# Substitutions in a minibinder against a STAS/SEC14 domain protein

The target is a STAS/SEC14 domain-containing protein from Azospirillum thermophilum.

Target sequence: MGAVSIETPTWGLHVHLEGELSLEERDEMARRVEQACLALAGRGTPWSSLLELDGFQVDRFRPEVVVRLMRLGRDCGHVRMALVMTDWTWACRFADAMIAAGTDDQVRIFVVPEITPDHCTSAMDWVLYGGALPLVSRAA

Starting binder sequence: MKFSEEEEVFYNSIFFLAIIAVKKNNKELIKELIEEFGIDKEELKEIADYFAEKEGDKNPHIKKIYEEVKKFL

The two are predicted to dock like this:
């Protein structure tokens, strides 16, 4: 009962996952992401990705698929990923997969209480500019 | 310690960079993180403590990683 949106805006790849996917639906999503990477390679310029993953179940995580897609992305010109999630367990599992893929230098992980249509500002800064927001003054 | 919503999201991304450095046993990444963001090791420990307190009871894996981060620093 999950919903997957995959778009290729001018800056790269936007994936939004909400809810639980069957194994077949996850395989289809992986194929769609692969095709998007190939299409983005055709643009001939580096590109970034924003992944908003909500409701993804830990016990169905397939790190081998993530590793393969990250490596394919790199071969296709992918340079930065902002991974926005609502679950620390999933965030940690993705960090492990990014290290295994050798692409952890491309990825910043953001855990938010809720994914909204207004994208996380820090995530979009990474996607668009490769930067971090300036540190703000701490309360005394 | 209390962070604004924007600070909290920014700092949890820094915490994940420190986690990655620990997992890779790469102290040079810690030095780069400190230099790039203008934070020191004590601030990194405070960030780790903040998130370990906030999420640690819900996720034992986070408590374990927090201890590893502190030892690494």
């Amino acid at each position: 009962m999950g919903a997957v949106s995959i778009e290729t805006p001018t800056w790269g790849l936007h994936v939004h996952l909400e809810g639980e996917l069957s194994l077949e639906e996850r395989d289809e999503m992986a194929r769609r992401v692969e095709q998007a990477c190939l299409a983005l390679a055709g643009r001939g310029t580096p590109w970034s990705s924003l992944l908003e993953l909500d409701g993804f179940q830990v016990d169905r995580f397939r790190p081998e698929v993530v590793v393969r897609l990250m490596r394919l992305g790199r071969d296709c010109g992918h340079v930065r990923m902002a991974l926005v999630m609502t679950d620390w367990t999933w965030a940690c599992r993705f960090a492990d997969a990014m290290i295994a893929a050798g692409t952890d230098d491309q990825v910043r992980i953001f855990v938010v209480p809720e994914i909204t249509p207004d994208h996380c500002t820090s995530a979009m800064d990474w996607v668009l500019y490769g930067g971090a927001l300036p540190l703000v003054s701490r309360a005394a | 310690m209390k962070f604004s919503e924007e600070e909290e999201v920014f700092y949890n991304s820094i915490f994940f960079l420190a986690i990655i450095a620990v997992k890779k046993n790469n102290k040079e990444l810690i030095k780069e993180l400190i230099e790039e963001f203008g934070i020191d090791k004590e601030e990194l420990k405070e960030i780790a403590d903040y998130f370990a307190e906030k999420e640690g009871d819900k996720n034992p894996h986070i408590k374990k990683i927090y201890e590893e981060v502190k030892k690494f620093l």

The site spans a target helix carrying W88, C92, A95, D96 and I99, the nearby D104, and a strand running from R108 to V112. The binder is a helical protein of 73 residues, so every higher residue number belongs to the target. All structures and outcomes here come from structure prediction, and real binding may differ.

Each variant is built on, and compared with, the template: the best design so far, initially the starting sequence.

## 1. F16Y, K23V, E36H and E43Q

With F16Y and K23V in helix 1, E36H in helix 2 and E43Q in helix 3, the variant is predicted to bind far worse. In the template, binder F16 lies against target W88, A91, I109 and V111, while K23, E36 and E43 form salt bridges with target D96, R108 and R138. The variant cannot be placed reliably, so its contacts are unknown. Losing those charges and bringing a hydroxyl into a nonpolar patch could both contribute.

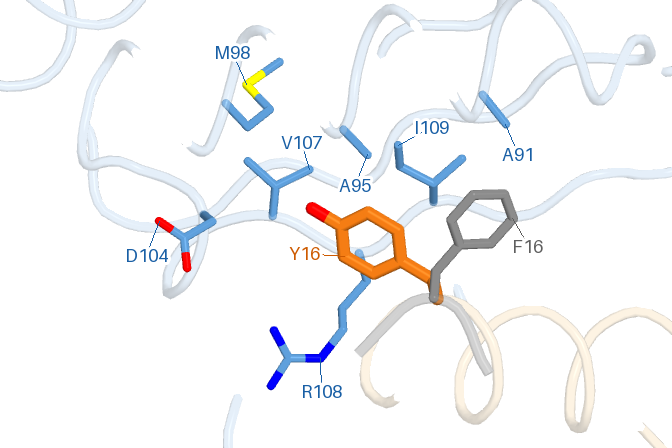
F16Y, with the old side chain in gray, the new one in orange and target residues including A91, A95 and I109 in blue. Each close-up shows one of several predicted models, with close polar atoms joined by dashes; the discussion ignores those that don't recur across predictions.

## 2. F10L and G38D

F10L in helix 1 and G38D in a loop leave the modelled interaction about the same. Binder F10 rests on target L135, a contact the smaller leucine gives up, and neither residue at position 38 engages the target consistently. The L135 contact appears dispensable, and the template stays.

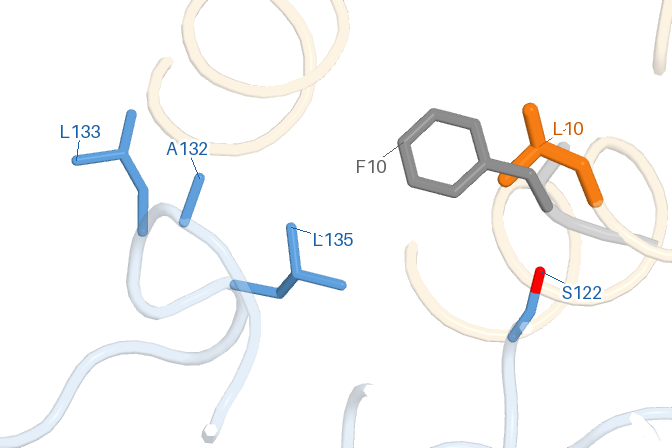
F10L with target S122, A132, L133 and L135.

## 3. L17F

L17F, in helix 1, makes the modelled interaction weaker. Binder L17 only grazes target V107 and R108, and phenylalanine finds no lasting partner. The binder moves on the target: its V9 reaches H119, and its E36 loses the salt bridge to R108. The rigid ring may be too bulky to sit beside the strand.

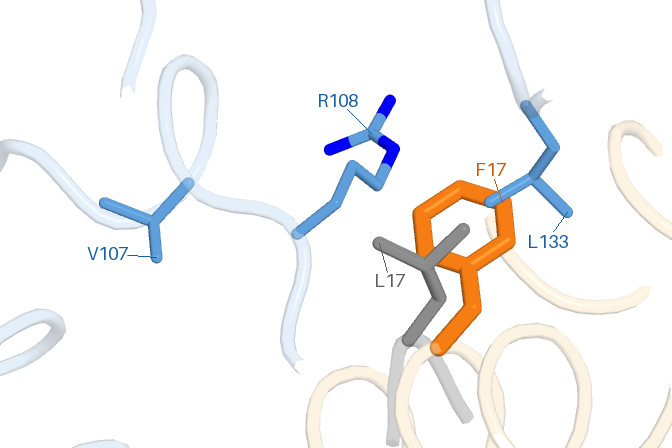
L17F with target V107, R108 and L133.

## 4. I20W

The variant carrying I20W in helix 1 is predicted to bind worse. Binder I20 sits against target I99 and D104. Tryptophan keeps these partners, adds A95, V107 and I109, and hydrogen-bonds to the A95 backbone, while binder F37 picks up target L133. These richer contacts do not explain the result, though fitting so large a ring may carry a cost.

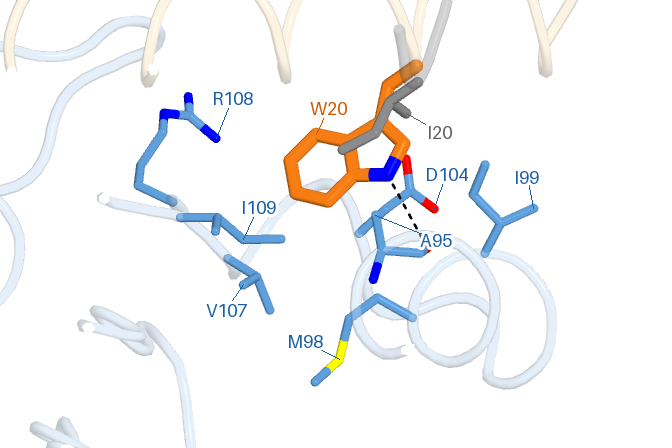
I20W with target residues including A95, I99, D104, V107 and I109.

## 5. I20A

I20A, at the same position, makes the modelled interaction much weaker. Alanine scarcely reaches target I99 and D104. Binder K24 also loses its contact with I99, and the E36 salt bridge to target R108 disappears. Since larger and smaller side chains both fare worse, isoleucine seems well matched to the space available.

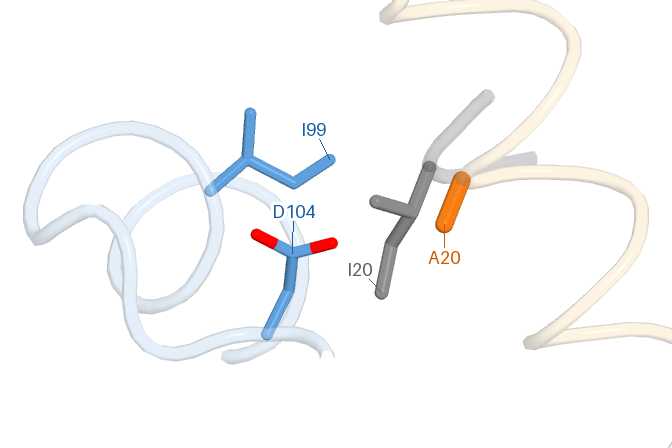
I20A with target I99 and D104.

## 6. F16M

With F16M in helix 1, predicted binding is essentially unchanged. Methionine retains target W88, A91 and I109 but not V111, and binder F10 gains target P134. A flexible nonpolar chain can evidently stand in for the ring. The template keeps F16.

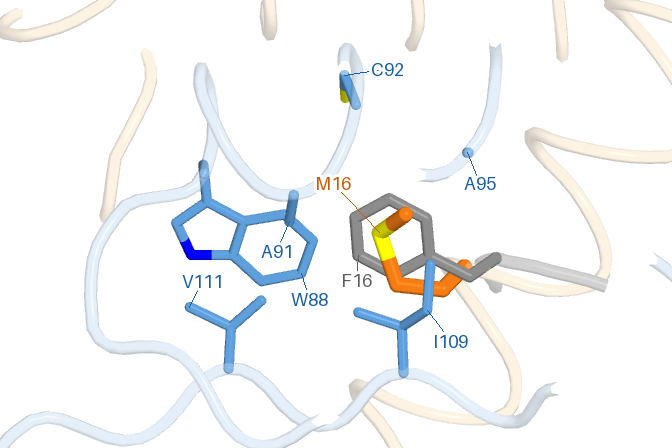
F16M with target W88, A91, C92, A95, I109 and V111.

## 7. V9M and F51W

When V9M in helix 1 joins F51W in helix 3, the modelled interaction gets weaker. Both larger side chains keep their partners, target F110 and V112 for position 9 and W88 for position 51. Binder N12 gains target F110, but the salt bridge from E36 to R108 is lost. Extra bulk at either position may disturb the fit.

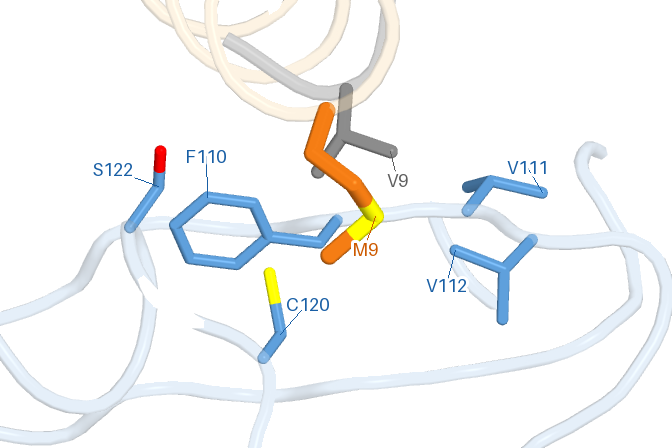
V9M with target residues including F110, V111 and V112.

## 8. F15L, F16M, E42K and H61Y

Combining F15L and F16M in helix 1, E42K in helix 3 and H61Y in helix 4 gives a variant predicted to bind better. Leucine gives up the contact F15 makes with target W88, and M16 again meets W88, A91 and I109, without V111. Position 42 stays out of the interface, and position 61 trades a faint contact with target C92 for one with T89.

The contacts offer no clear reason for the gain. F16M alone is neutral, so the other substitutions or the combination presumably matter. All four enter the new template.

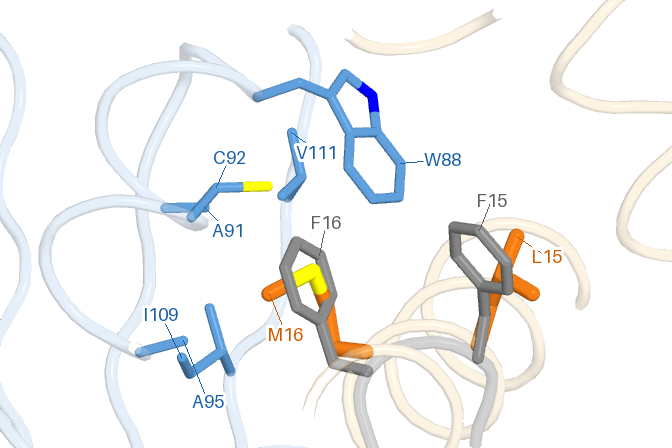
F16M and F15L with target residues including W88, A91, I109 and V111.

## 9. S4A

S4A, in the loop before helix 1, leaves predicted binding about level. Neither serine nor alanine holds a contact with the target, so the hydroxyl seems unimportant to the interface. The template is retained.

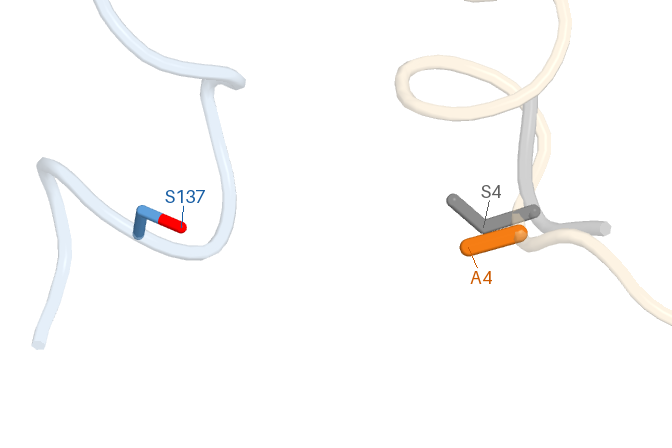
S4A with target S137.

## 10. I62V

For I62V in helix 4, the modelled interaction holds steady. Valine is a carbon shorter but still lies against target W88, and binder Y61 settles onto target T89. Either branched nonpolar residue appears adequate, and I62 remains.

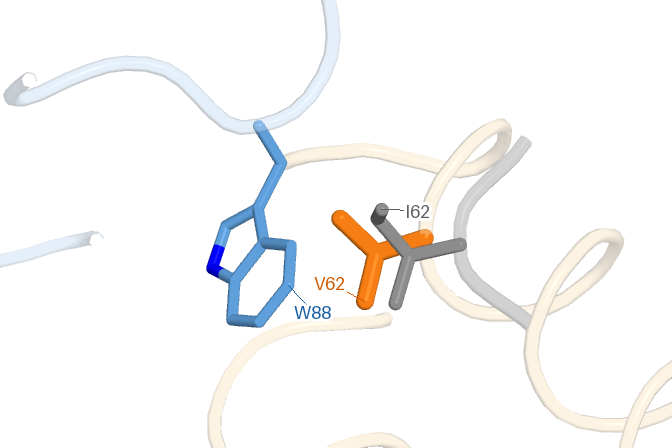
I62V with target W88.

## 11. Y11W

Y11W, in helix 1, makes no appreciable difference to predicted binding. Tyrosine only brushes target R138, and tryptophan has no persistent contact. Binder L17, Y61 and I65 gain target R108, T89 and C92, respectively, without net benefit. Position 11 looks peripheral and stays tyrosine.

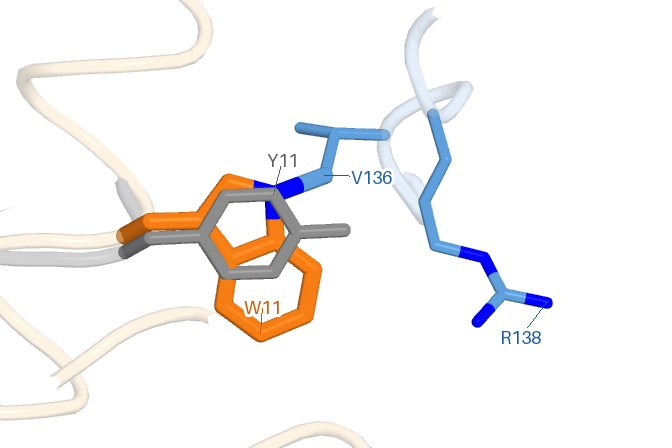
Y11W with target V136 and R138.

## 12. S13N and F37L

The pairing of S13N in helix 1 with F37L in helix 2 is predicted to bind much worse. Binder S13 sits against target F110; asparagine adds R108 and a hydrogen bond to the I109 backbone. Position 37 moves from a marginal contact with R108 to one with target L133.

Binder L15 and L17 gain target W88 and R108, but Y66 loses W88 and E36 loses its salt bridge. Crowding around R108 is a possible cause, though the two substitutions cannot be separated.

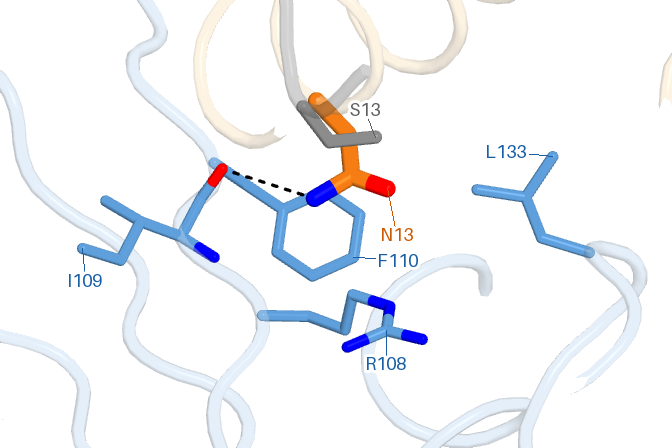
S13N with target R108, I109, F110 and L133.

## 13. E7Q, K23R, N59L and Y66W

With E7Q and K23R in helix 1, N59L in a loop and Y66W in helix 4, the modelled interaction gets far weaker. Neutral Q7 loses the salt bridge E7 makes with target R138, and L59 cannot supply the hydrogen bond from N59 to target T89. R23 preserves the D96 salt bridge and I99 contact, W66 stays on W88, and binder L17 gains R108. The lost polar interactions are plausible causes, but neither is tested alone.

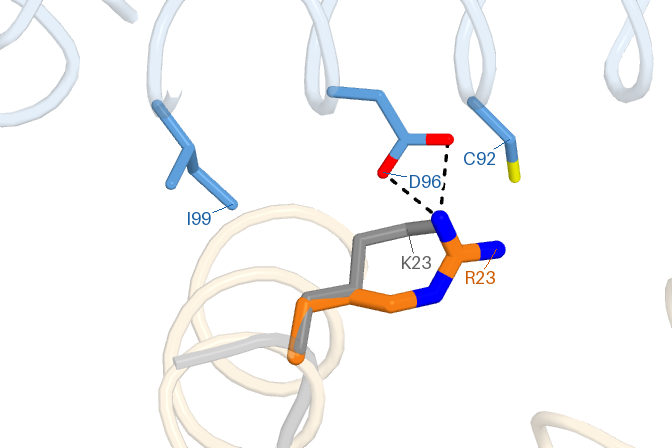
K23R with target C92, D96 and I99.

## 14. E7R, E36M, F37L and F51M

E7R in helix 1, E36M and F37L in helix 2, and F51M in helix 3 together bring a large drop in predicted binding. The salt bridges from binder E7 to target R138 and from E36 to R108 both vanish, and R7 may now repel R138. L37 again turns to L133, while M51 loses a light contact with W88.

The binder repositions, gaining an L17 contact with R108 as V9, N12 and I62 come away from target F110, V111 and W88. The acidic residues may help hold its orientation.

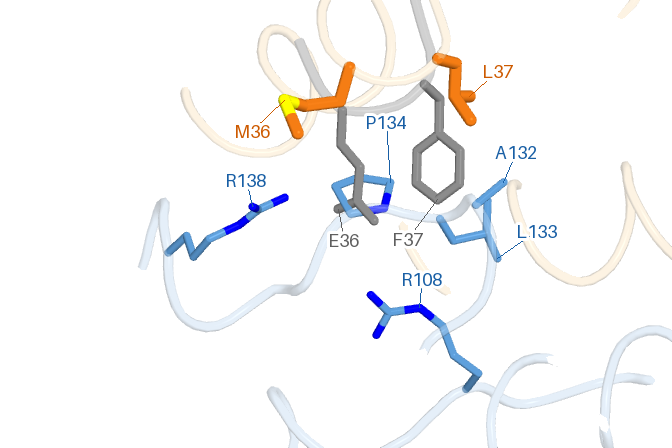
F37L and E36M with target residues including R108, L133 and R138.

## 15. E6P and I20A

A variant with E6P and I20A, both in helix 1, is predicted to bind far worse. Binder I20 meets target A95, I99 and D104, whereas alanine only skims I99. Position 6 exchanges a slight contact with target V136 for slight ones with D118 and S122. The binder is displaced, and its Y61 meets T89. Proline may distort the helix, but I20A alone causes a large loss on the earlier template and could suffice here.

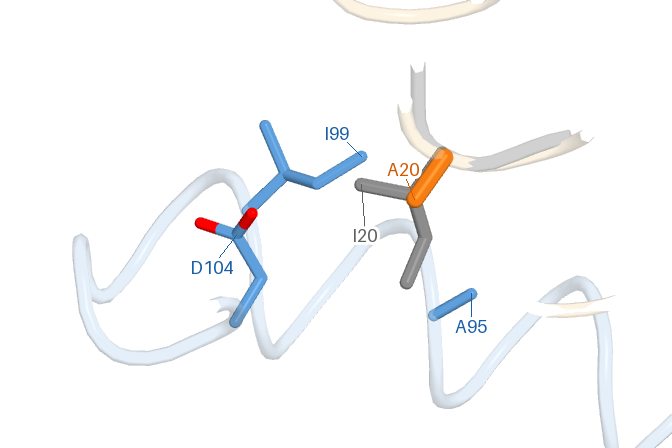
I20A with target A95, I99 and D104.

## 16. N12S and E55D

With N12S in helix 1 and E55D in helix 3, the modelled interaction gets stronger. Serine keeps the asparagine's contacts with target W88 and V111, including the hydrogen bond to the V111 backbone. D55, like E55, only grazes W88 in this model. Meanwhile binder L15, L17 and I19 gain target W88, R108 and C92. The shorter side chains may let helix 1 seat more closely. Both are carried into the template.

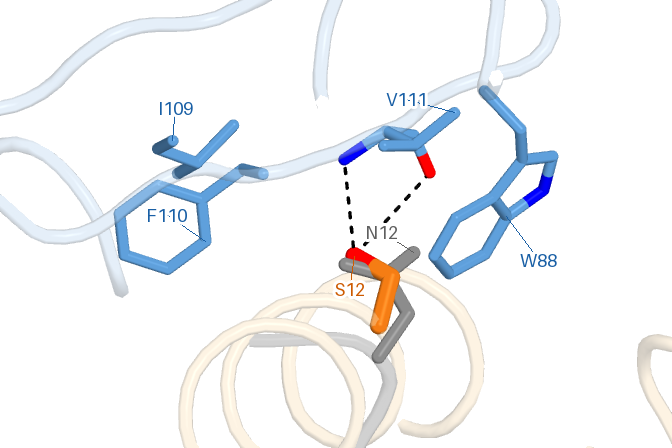
N12S with target W88, I109, F110 and V111.

## 17. M16A and F51Y

After M16A in helix 1 and F51Y in helix 3, the variant is predicted to bind worse. Binder M16 now spans target W88, A91, C92, I109 and V111, of which alanine keeps only W88 and I109. Y51 stays against W88, as F51 does. Binder V9, I19 and K23 gain target H119, W88 and A95. An underfilled patch at position 16 is the likelier cause, though the new hydroxyl at 51 may contribute.

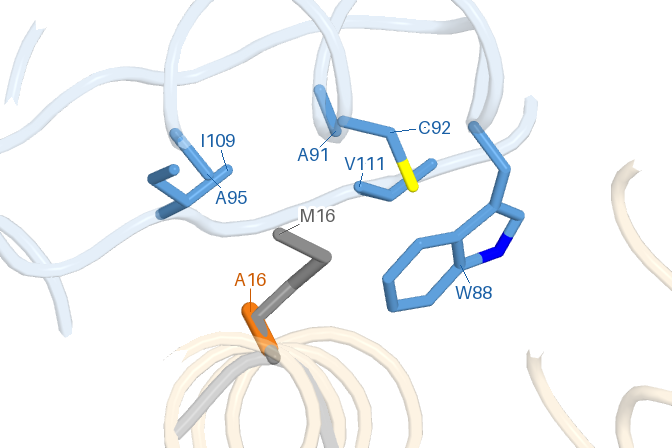
M16A with target W88, A91, C92, A95, I109 and V111.

## 18. D49E

D49E, in helix 3, makes the modelled interaction stronger. Neither side chain has a regular target contact, yet binder K23 gains target A95 and N59 gains a hydrogen bond to target D87. The effect is presumably indirect: glutamate suits helices better than aspartate and may steady this part of the binder. The variant becomes the template.

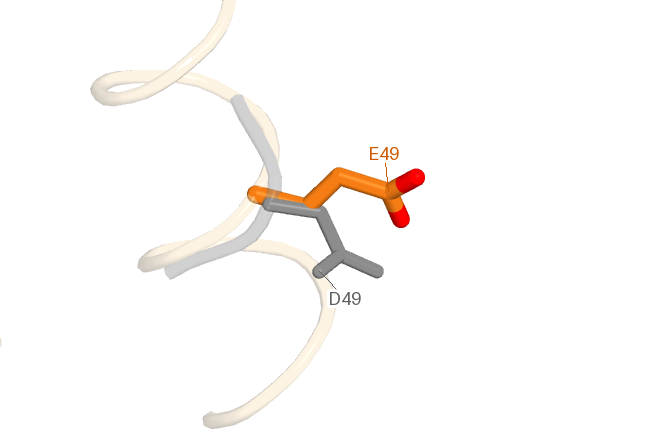
D49E, with no target residue near enough to be drawn.

## 19. D55E

Restoring glutamate in helix 3 with D55E gives a variant predicted to bind worse. In the current template, binder D55 rests against target W88 and hydrogen-bonds to it. The longer glutamate makes only glancing contact, and binder N59 loses its hydrogen bond to D87. Aspartate seems to hold the carboxylate at a more suitable distance, suggesting that E55D contributes to the gain in variant 16.

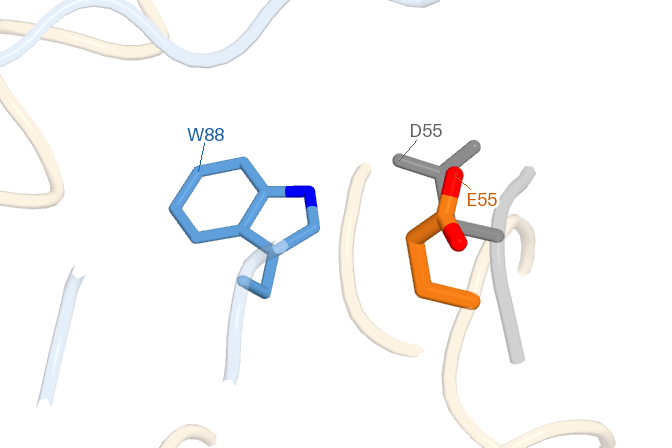
D55E with target W88.

## The resulting design

The best design is variant 18, which carries N12S, F15L, F16M, E42K, D49E, E55D and H61Y. It is predicted to bind far better than the starting design, with a confidently modelled interface.

Final binder sequence: MKFSEEEEVFYSSILMLAIIAVKKNNKELIKELIEEFGIDKKELKEIAEYFAEKDGDKNPYIKKIYEEVKKFL

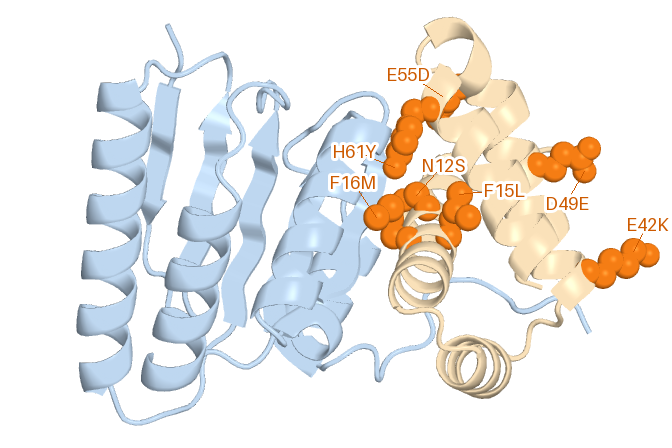
The whole final complex, with the target in pale blue, the binder in pale orange and side chains that differ from the start as orange spheres.

## What this target wants from a binder

The predictions favor a helix laid across the target's helix and strand, with well-fitted nonpolar side chains. Binder position 20 prefers isoleucine against target A95, I99 and D104. Position 16 accepts methionine or phenylalanine in the patch between W88 and I109. Along the strand, the best model uses compact V9, S12 and S13, with S12 hydrogen-bonding to the V111 backbone.

Target W88 is surrounded by binder L15, M16, F51 and I62, where valine also serves. Aspartate is favored over glutamate at 55, and N59 hydrogen-bonds to target D87 and T89. Away from the interface, glutamate is favored at 49.

The best model also pairs binder K23, K24 and E36 with target D96, D104 and R108. The R108 salt bridge is missing from several variants with weaker predicted binding, although its own contribution is never isolated.

The predictions argue against alanine or tryptophan at 20 and phenylalanine at 17. More tentatively, since the evidence comes from combined substitutions, they disfavor alanine at 16, larger residues at 9, 13 or 51, and removal of the acids at 7 and 36. Added contacts alone do not ensure stronger predicted binding.